# Shaping an antibody against a methyltransferase DNA-binding domain

The target is a Planctomycetota protein containing a methylated-DNA-[protein]-cysteine S-methyltransferase DNA-binding domain; this sequence may be just one domain of it. The site comprises a helix near the N-terminus, the end of a later helix and the loop that follows.

Target sequence: MASTRAAEVAEVLWELKRAGKVATYTAIARRAGFSAGANGRAMKACLKTIRRDWPHLQWWRAISDDKTVKAGGEQEGHLKEIGIEPSGDPQDGRASLIVEDEAVMNWEAAEETEAAELG

Starting antibody Fv: VH: QVQLQQPGAELVQPGTSVRLSCKASGYTFTNAIMHWVKQRPGQGLEWIGEIDPADGDTNYNEKFKTKATLTVDKSSSTAYMQLSSLTSEDSAVYYCTRALSPLGAFDYWGQGTLVTVSA VL: DIQMTQSPASLSASVGETVTITCRASGNVRNRLAWYQQKQGKSPQLLVYNANKLQDGVPSRFSGSESGTQYSLKINSLQPEDFGSYYCQHTGSYPFTFGSGTKLELK

Predicted structure:
């Protein structure tokens, strides 16, 4: 049977585009129904497929769980365009990102509110 | 009631251009992707390209990249396709159709515009 | 580009029969495969999406299935309104492509 993980991730990236948000590998994989794997390995495989097969989709809205990017890379450039800036000097070729809470997708806010009301 | 309204026919001369319209109603125009599809008599269906009405982002089948130009007018919920340098090969029915996501199937179709290119 | 090889090109059948139409993708389309019905003089209508999901309002006699890169549309107990043309389409990579179609005719 053909794997559908990359296509499910592509659909989650669409949700992020509509909302104007970013999300971590772990959050995206959970939304898509799977685990991102050790160091985000499964999610990285999906993003490689997306960049090859659906290159116009905004793969760069998926950020690593440690909120770092390759310094000077394509993803950093895209994130800067939507106001997500690196902080400080790169370490080992990676730049840390300043990610405000408002920039991060939150699928769970309504569920937490309802659970608190019931609790 | 999702509806995509297209004019029924356009009679045009070779070497000219035509702009086909597709007026959307019954849903939020910017929440779905608009696609265009060509069907020549006795032939199958060909995907021309897509446009995201929210930001005007387009993606074309390479075969049509110099033939078709997709635009939208958000204020009137109308998508447009301009066909340039018309020849007899462009005589066909042209459909607009929508998808709710970037890899989604086409769930609603216009009734099609028959373009006839004749001297 | 992924090509969709659709078969048969035409099919004659009687009301009450069960028929199957197939499409083979030349590459992995990740189950992003749709089936459309087009009646003479009308626009296409979505029957099945994501290989095996039935669109709302489509009768349950239609079903889709997948095995590897081969996709099938099955129509159980044909009704008079089922005659027309059928197309598969993938959205698993660009460009999106359709099968060449199957004309289902009353025997």
């Amino acid at each position: 049977m053909a794997s559908t993980r990359a296509a499910e991730v592509a659909e989650v990236l669409w949700e992020l585009k509509r909302a104007g948000k970013v999300a971590t590998y772990t959050a995206i994989a959970r939304r898509a129904g799977f685990s991102a794997g050790a160091n985000g390995r499964a999610m990285k495989a999906c993003l490689k497929t997306i960049r090859r097969d659906w290159p116009h989709l905004q793969w760069w809205r998926a950020i690593s769980d440690d909120k770092t990017v390759k310094a000077g890379g394509e993803q950093e450039g895209h994130l800067k365009e939507i106001g997500i800036e690196p902080s400080g000097d790169p370490q080992d070729g990676r730049a840390s990102l300043i990610v405000e809470d408002e920039a991060v997708m939150n699928w769970e806010a309504a569920e937490e509110t309802e659970a608190a009301e019931l609790g | 009631q999702v509806q995509l309204q297209q004019p029924g026919a356009e009679l045009v001369q070779p070497g000219t251009s035509v702009r086909l319209s597709c007026k959307a109603s019954g849903y939020t125009f910017t929440n779905a992707i608009m696609h265009w599809v060509k069907q020549r008599p006795g032939q199958g269906l060909e995907w021309i390209g897509e446009i995201d009405p929210a930001d005007g982002d387009t993606n074309y089948n390479e075969k049509f990249k110099t033939k078709a130009t997709l635009t939208v007018d958000k204020s009137s919920s109308t998508a447009y396709m301009q066909l340039s340098s018309l020849t007899s090969e462009d005589s066909a029915v042209y459909y607009c159709t929508r998808a709710l996501s970037p890899l989604g199937a086409f769930d609603y179709w216009g009734q099609g515009t028959l373009v006839t290119v004749s001297a | 580009d992924i090509q969709m090889t659709q078969s048969p090109a035409s099919l004659s059948a009687s009301v009450g029969e069960t028929v199957t139409i197939t499409c083979r993708a030349s590459g992995n389309v990740r189950n992003r495969l749709a089936w459309y019905q087009q009646k003479q003089g009308k626009s296409p209508q979505l029957l099945v999406y994501n290989a095996n999901k039935l669109q709302d309002g489509v009768p349950s006699r239609f079903s889709g299935s997948e095995s590897g890169t081969q996709y099938s549309l099955k129509i159980n107990s044909l009704q008079p309104e089922d005659f027309g043309s059928y197309y598969c389409q993938h959205t698993g990579s660009y460009p999106f492509t359709f099968g060449s179609g199957t004309k289902l005719e009353l025997k």

The structures are modeled, so read every effect on binding as a prediction, not a measurement. Numbering is sequential along each chain. Antibody residues are labeled heavy-chain or light-chain, and all others are the target's. Each mutant is built on and compared with the parent sequence, the best design so far.

## 1. Heavy-chain D52E and P102I

Honestly, the heavy-chain D52E/P102I mutant looks like an improvement in predicted binding. Heavy-chain Glu52, in CDR-H2, gives up a salt bridge to the target's Arg18 but keeps the one to Lys17 and adds a hydrogen bond to Trp14. In CDR-H3, heavy-chain Ile102 still rests against Trp14 and Leu57, and now meets Glu11 through packing and a backbone hydrogen bond. Proline lacks a backbone NH, so replacing it plausibly supplies a donor for that acid. Either swap could explain the gain, and both enter the parent sequence.

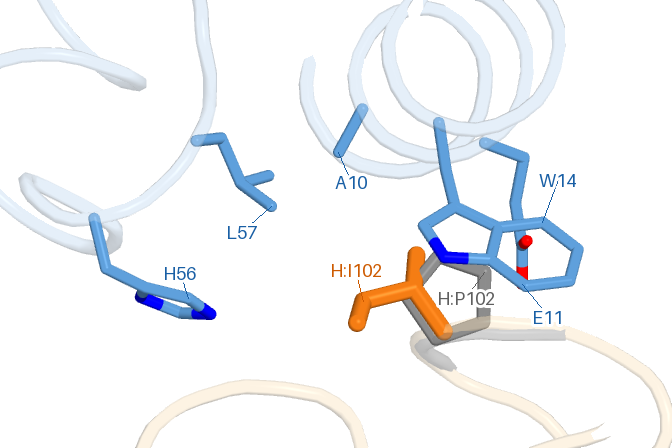
Heavy-chain P102I near Glu11, Trp14 and Leu57, with the old binder laid onto the new pose; close-ups show old side chains gray, new ones orange and target residues blue. These views use one predicted model apiece and draw its polar contacts as dashes; the text follows the consensus of the predictions, so the two can differ.

## 2. Heavy-chain E52A and D57W

For heavy-chain E52A with D57W, the computed verdict is much weaker binding. Both CDR-H2 acids had paired with the target's Lys17. Heavy-chain Ala52 also lets go of Trp14, while heavy-chain Trp57 settles against Trp54, Pro55 and His56. The new aromatic contact apparently cannot repay these losses, and the parent sequence stays.

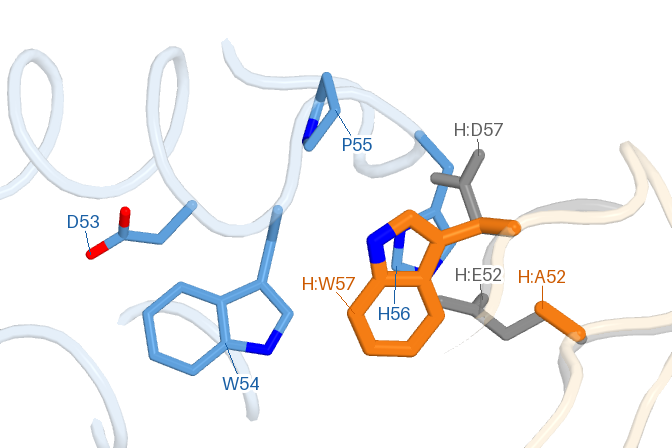
Heavy-chain D57W and E52A near Asp53, Trp54, Pro55 and His56, with the old binder laid onto the new pose.

## 3. Heavy-chain E52R and S101R, light-chain R32S and S93R

There is reason to expect that heavy-chain E52R and S101R with light-chain R32S and S93R make binding far weaker. The mutant cannot be placed reliably, so its contacts are unknown. Arginine replaces an acid facing the target's Lys17, and light-chain Arg32, the partner of Glu8, disappears. Poor charge matching is a reasonable guess. None is kept.

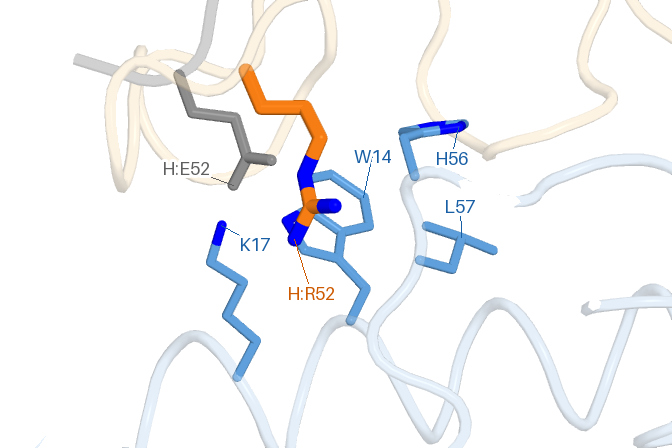
Heavy-chain E52R with Trp14, Lys17, His56 and Leu57.

## 4. Heavy-chain E52D, S101G, I102P and L103F

Seemingly, heavy-chain E52D, S101G, I102P and L103F together give far lower predicted affinity. Heavy-chain Asp52 retains Lys17 but loses Trp14. Heavy-chain positions 101 to 103 all stop hydrogen bonding to the target's Glu11, although heavy-chain Phe103 fits against Ala7, Ala10, Glu11 and Trp54. The antibody also shifts, suggesting that those bonds help position it. The parent sequence stands.

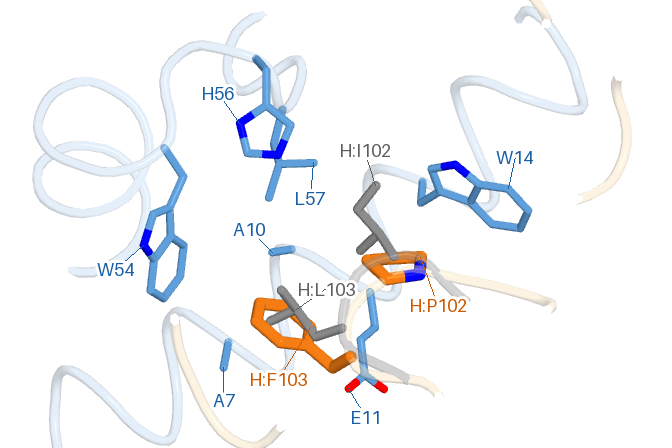
Heavy-chain L103F and I102P among Ala7, Ala10, Glu11, Trp14, Trp54 and Leu57.

## 5. Heavy-chain N31D and light-chain S93P

The mutant with heavy-chain N31D and light-chain S93P looks like a step forward in the models. In CDR-H1, an asparagine that only grazed the target's Arg18 becomes an acid that forms a salt bridge with it. In CDR-L3, light-chain Pro93 nestles against Asp53, and neighboring light-chain Tyr94 gains a backbone hydrogen bond to that residue, perhaps because proline steadies the loop. Light-chain Arg30 meanwhile leaves Asp53 for the backbone of Ser3. Both swaps carry forward.

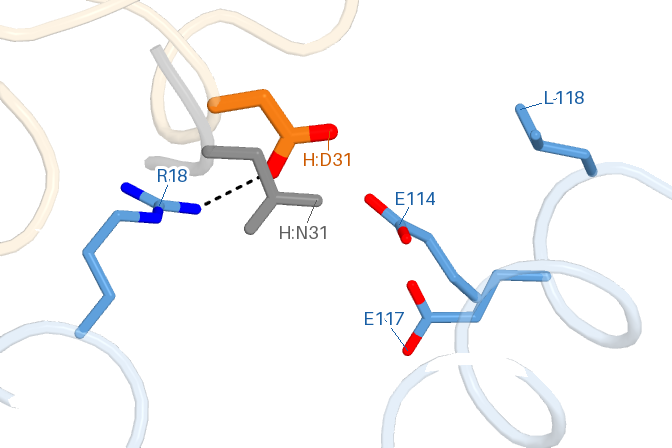
Heavy-chain N31D with Arg18, Glu114, Glu117 and Leu118.

## 6. Heavy-chain I102L and L103I, light-chain G92L and Y94L

With heavy-chain I102L and L103I plus light-chain G92L and Y94L, predicted binding is greatly weakened. No dependable arrangement emerges. All four positions had made backbone hydrogen bonds: the heavy-chain pair to the target's Glu11, the light-chain pair to Trp54 and Asp53. Altered branching or bulk may disturb these loops, but no single swap can be blamed. All are dropped.

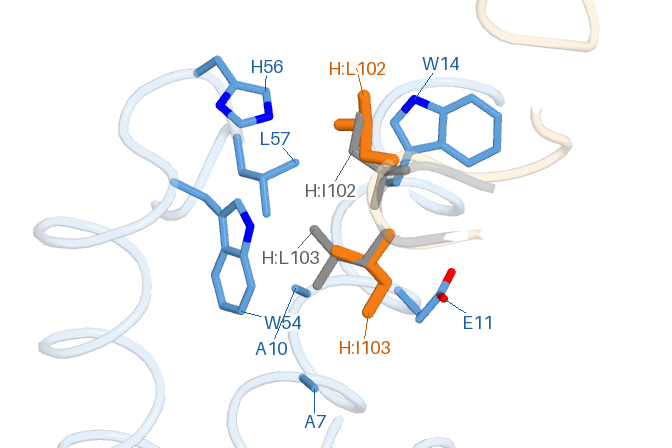
Heavy-chain I102L and L103I near Ala7, Ala10, Glu11, Trp14, Trp54 and Leu57.

## 7. Light-chain R32F and G92V

Light-chain R32F with G92V is expected to make binding much weaker. Light-chain Phe32, in CDR-L1, still touches the target's Ala7 but cannot reproduce arginine's salt bridges to Glu8 and Glu11. Light-chain Val92 leans on Trp54 without glycine's backbone hydrogen bond. Nonpolar contact seems a poor substitute here, and the parent sequence is retained.

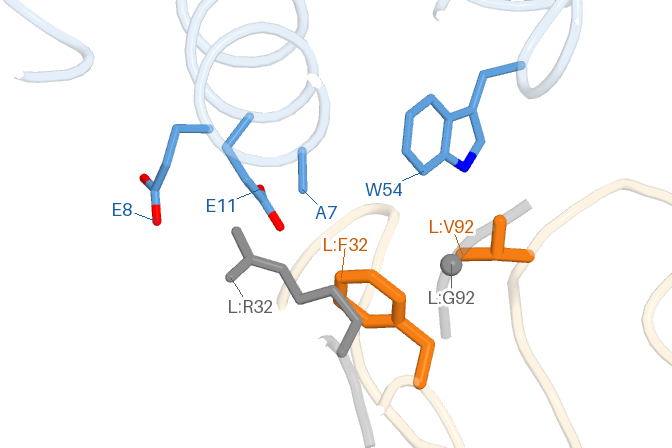
Light-chain R32F and G92V with Ala7, Glu8, Glu11 and Trp54.

## 8. Light-chain N31R and P93I

The light-chain N31R/P93I mutant's modeled affinity appears lower than the parent sequence's. Each new side chain keeps its predecessor's partner, the target's Thr4 and Asp53 respectively. Light-chain Tyr94 loses its backbone bond to Asp53, consistent with proline shaping the loop, but other contacts are gained, so the explanation is incomplete. Neither swap stays.

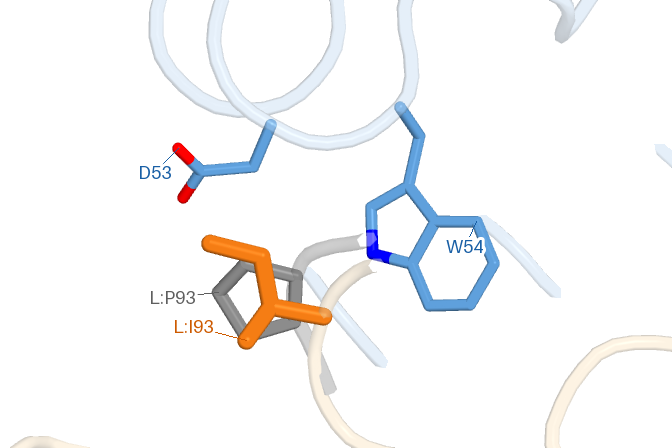
Light-chain P93I beside Asp53 and Trp54.

## 9. Heavy-chain A54V and S101D

Honestly, the heavy-chain A54V/S101D mutant looks like a step backward in predicted binding. Heavy-chain Val54 merely brushes the target's Arg18. Heavy-chain Asp101 puts a negative charge beside Glu11, where serine had made a hydrogen bond, and heavy-chain Ile102 and Leu103 lose their backbone bonds to that acid. Repulsion is the likely cause. The parent sequence holds.

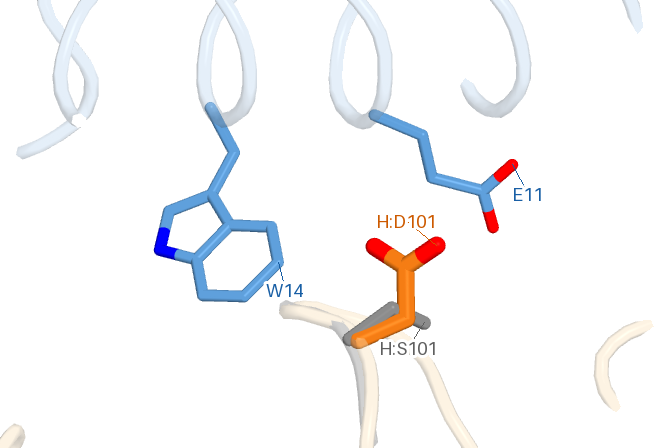
Heavy-chain S101D beside Glu11 and Trp14.

## 10. Heavy-chain E52D and S101G

For heavy-chain E52D with S101G, the prediction is greatly weakened binding. The shorter heavy-chain Asp52 keeps its polar bonds to the target's Trp14 and Lys17 but stops packing against the ring. Heavy-chain Gly101 has no hydroxyl for Glu11 and hardly reaches Trp14. These small deletions may loosen the grip on the helix, though their separate costs are unknown. Both are discarded.

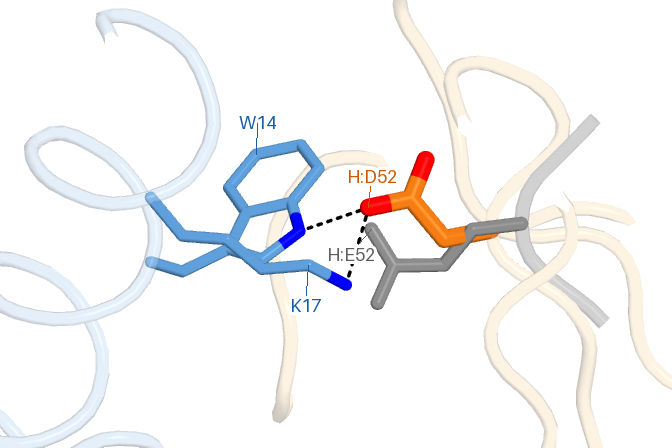
Heavy-chain E52D with Trp14 and Lys17.

## 11. Heavy-chain T30K, S101I and L103S, light-chain R32W

There is reason to expect much weaker binding from heavy-chain T30K, S101I and L103S with light-chain R32W. The modeled placement is too uncertain to interpret. Chemically, the swaps remove a hydroxyl and a positive charge that served the target's Glu11, remove the leucine against Ala7 and Trp54, and put lysine near Arg18. Any could hurt, and none is adopted.

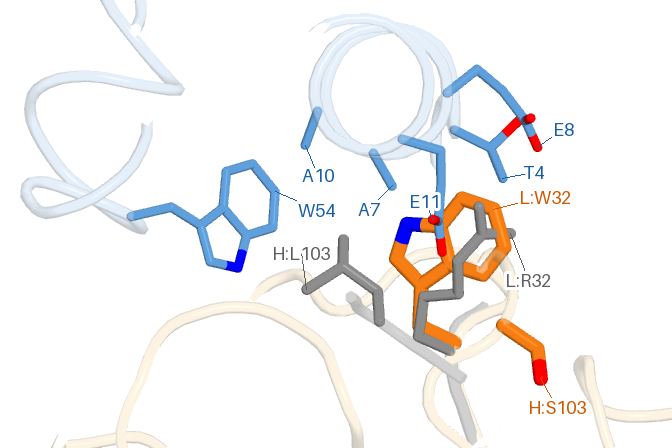
Light-chain R32W and heavy-chain L103S near Ala7, Glu8, Glu11 and Trp54, with the mutant laid onto the earlier design's pose.

## 12. Heavy-chain D57I and light-chain Y94F

Seemingly, heavy-chain D57I with light-chain Y94F lowers computed affinity. Heavy-chain Ile57 cannot form aspartate's salt bridge to the target's Lys17. Light-chain Phe94 remains against His56 but loses tyrosine's hydrogen bond to it, along with contacts to Asp53 and Trp54. Either loss could matter. The parent sequence is unchanged.

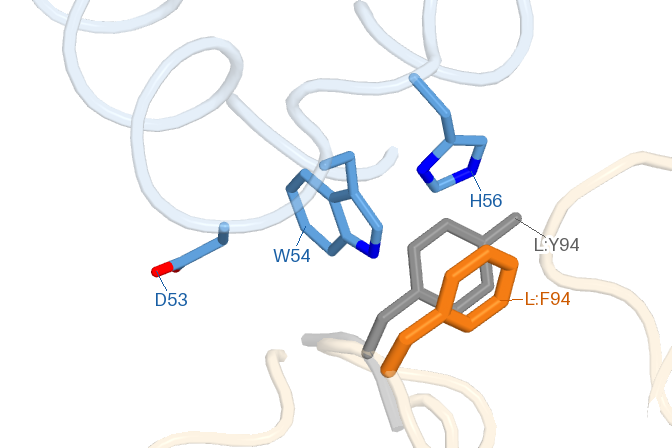
Light-chain Y94F with Asp53, Trp54 and His56.

## 13. Heavy-chain L100K, light-chain R30Y, Q55E and Y94L

The mutant combining heavy-chain L100K with light-chain R30Y, Q55E and Y94L looks like a predicted improvement. Light-chain Arg30 had sat near the target's Arg52, positive against positive. Tyrosine removes that repulsion, hydrogen bonds to Arg52 and Asp53, and lies against Ala7, Thr49, Asp53 and Trp54. This is the likeliest source of the gain, though it is not tested alone.

Heavy-chain Lys100 only skims Trp14, and light-chain Glu55 has no lasting target contact. Light-chain Leu94 keeps just the packing against His56, so tyrosine there is dispensable in this combination. All four swaps join the parent sequence.

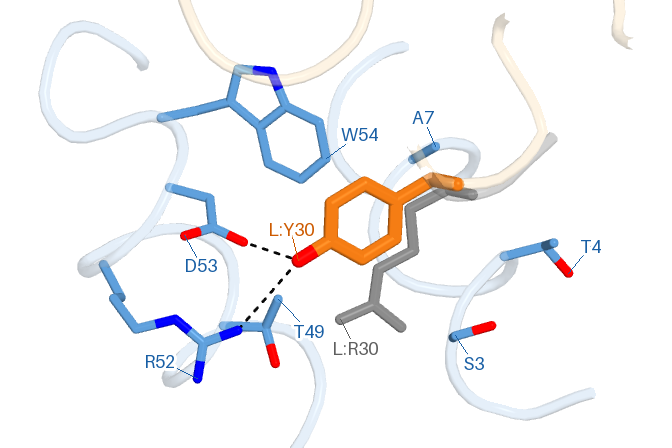
Light-chain R30Y among Ser3, Thr4, Ala7, Thr49, Arg52, Asp53 and Trp54.

## 14. Heavy-chain G104E and light-chain R32L

For heavy-chain G104E with light-chain R32L, modeled binding is weakened. Light-chain Leu32 forfeits the salt bridges to the target's Glu8 and Glu11, while heavy-chain Glu104 brings negative charge close to Glu11. Heavy-chain Ile102 gains packing but loses its backbone bond to that acid. Both swaps plausibly worsen the charge match, and neither is kept.

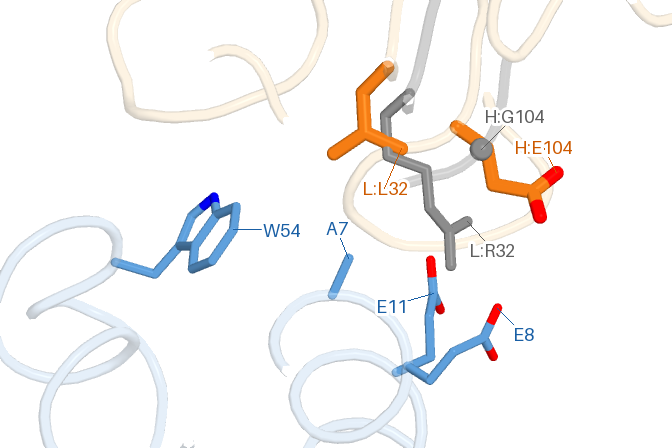
Light-chain R32L and heavy-chain G104E with Ala7, Glu8, Glu11 and Trp54.

## What the predictions favor

Mutant 13 is the best overall, with a confidently modeled interface and far better predicted binding than the start. It carries heavy-chain N31D, D52E, L100K and P102I, and light-chain R30Y, Q55E, S93P and Y94L.

Final sequence: VH: QVQLQQPGAELVQPGTSVRLSCKASGYTFTDAIMHWVKQRPGQGLEWIGEIEPADGDTNYNEKFKTKATLTVDKSSSTAYMQLSSLTSEDSAVYYCTRAKSILGAFDYWGQGTLVTVSA VL: DIQMTQSPASLSASVGETVTITCRASGNVYNRLAWYQQKQGKSPQLLVYNANKLEDGVPSRFSGSESGTQYSLKINSLQPEDFGSYYCQHTGPLPFTFGSGTKLELK

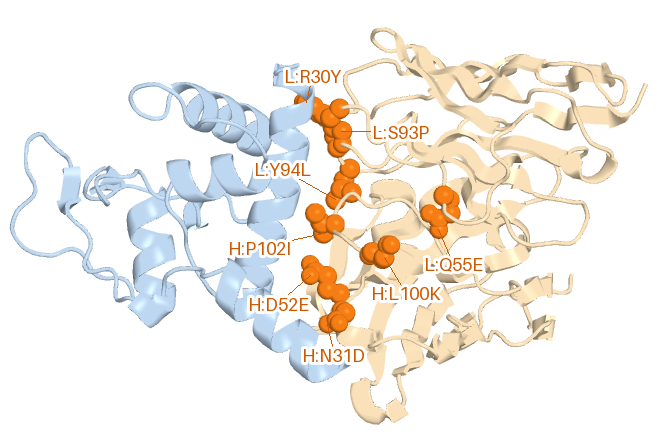
The final complex, with the target pale blue, the antibody pale orange and side chains that differ from the start as orange spheres.

Because swaps always came in groups, individual preferences are inferences. The predictions favor acids facing the target's Lys17 and Arg18: heavy-chain Asp31, Glu52, Asp55 and Asp57. Its Glu8 and Glu11 suit the positive light-chain Arg32, with Glu11 also accepting hydrogen bonds from heavy-chain Ser101 and the backbone of heavy-chain Ile102 and Leu103. Those nonpolar side chains, with heavy-chain Ile33, cover Trp14, Ala7 and Trp54.

Around the target's Arg52 to His56, the models favor a ring that can hydrogen bond at light-chain 30, glycine and proline at light-chain 92 and 93, and a side chain at light-chain 94 that packs against His56. They disfavor extra acids near Glu11, proline at heavy-chain 102, stripping the hydroxyl from heavy-chain 101, and trading salt bridges for nonpolar bulk.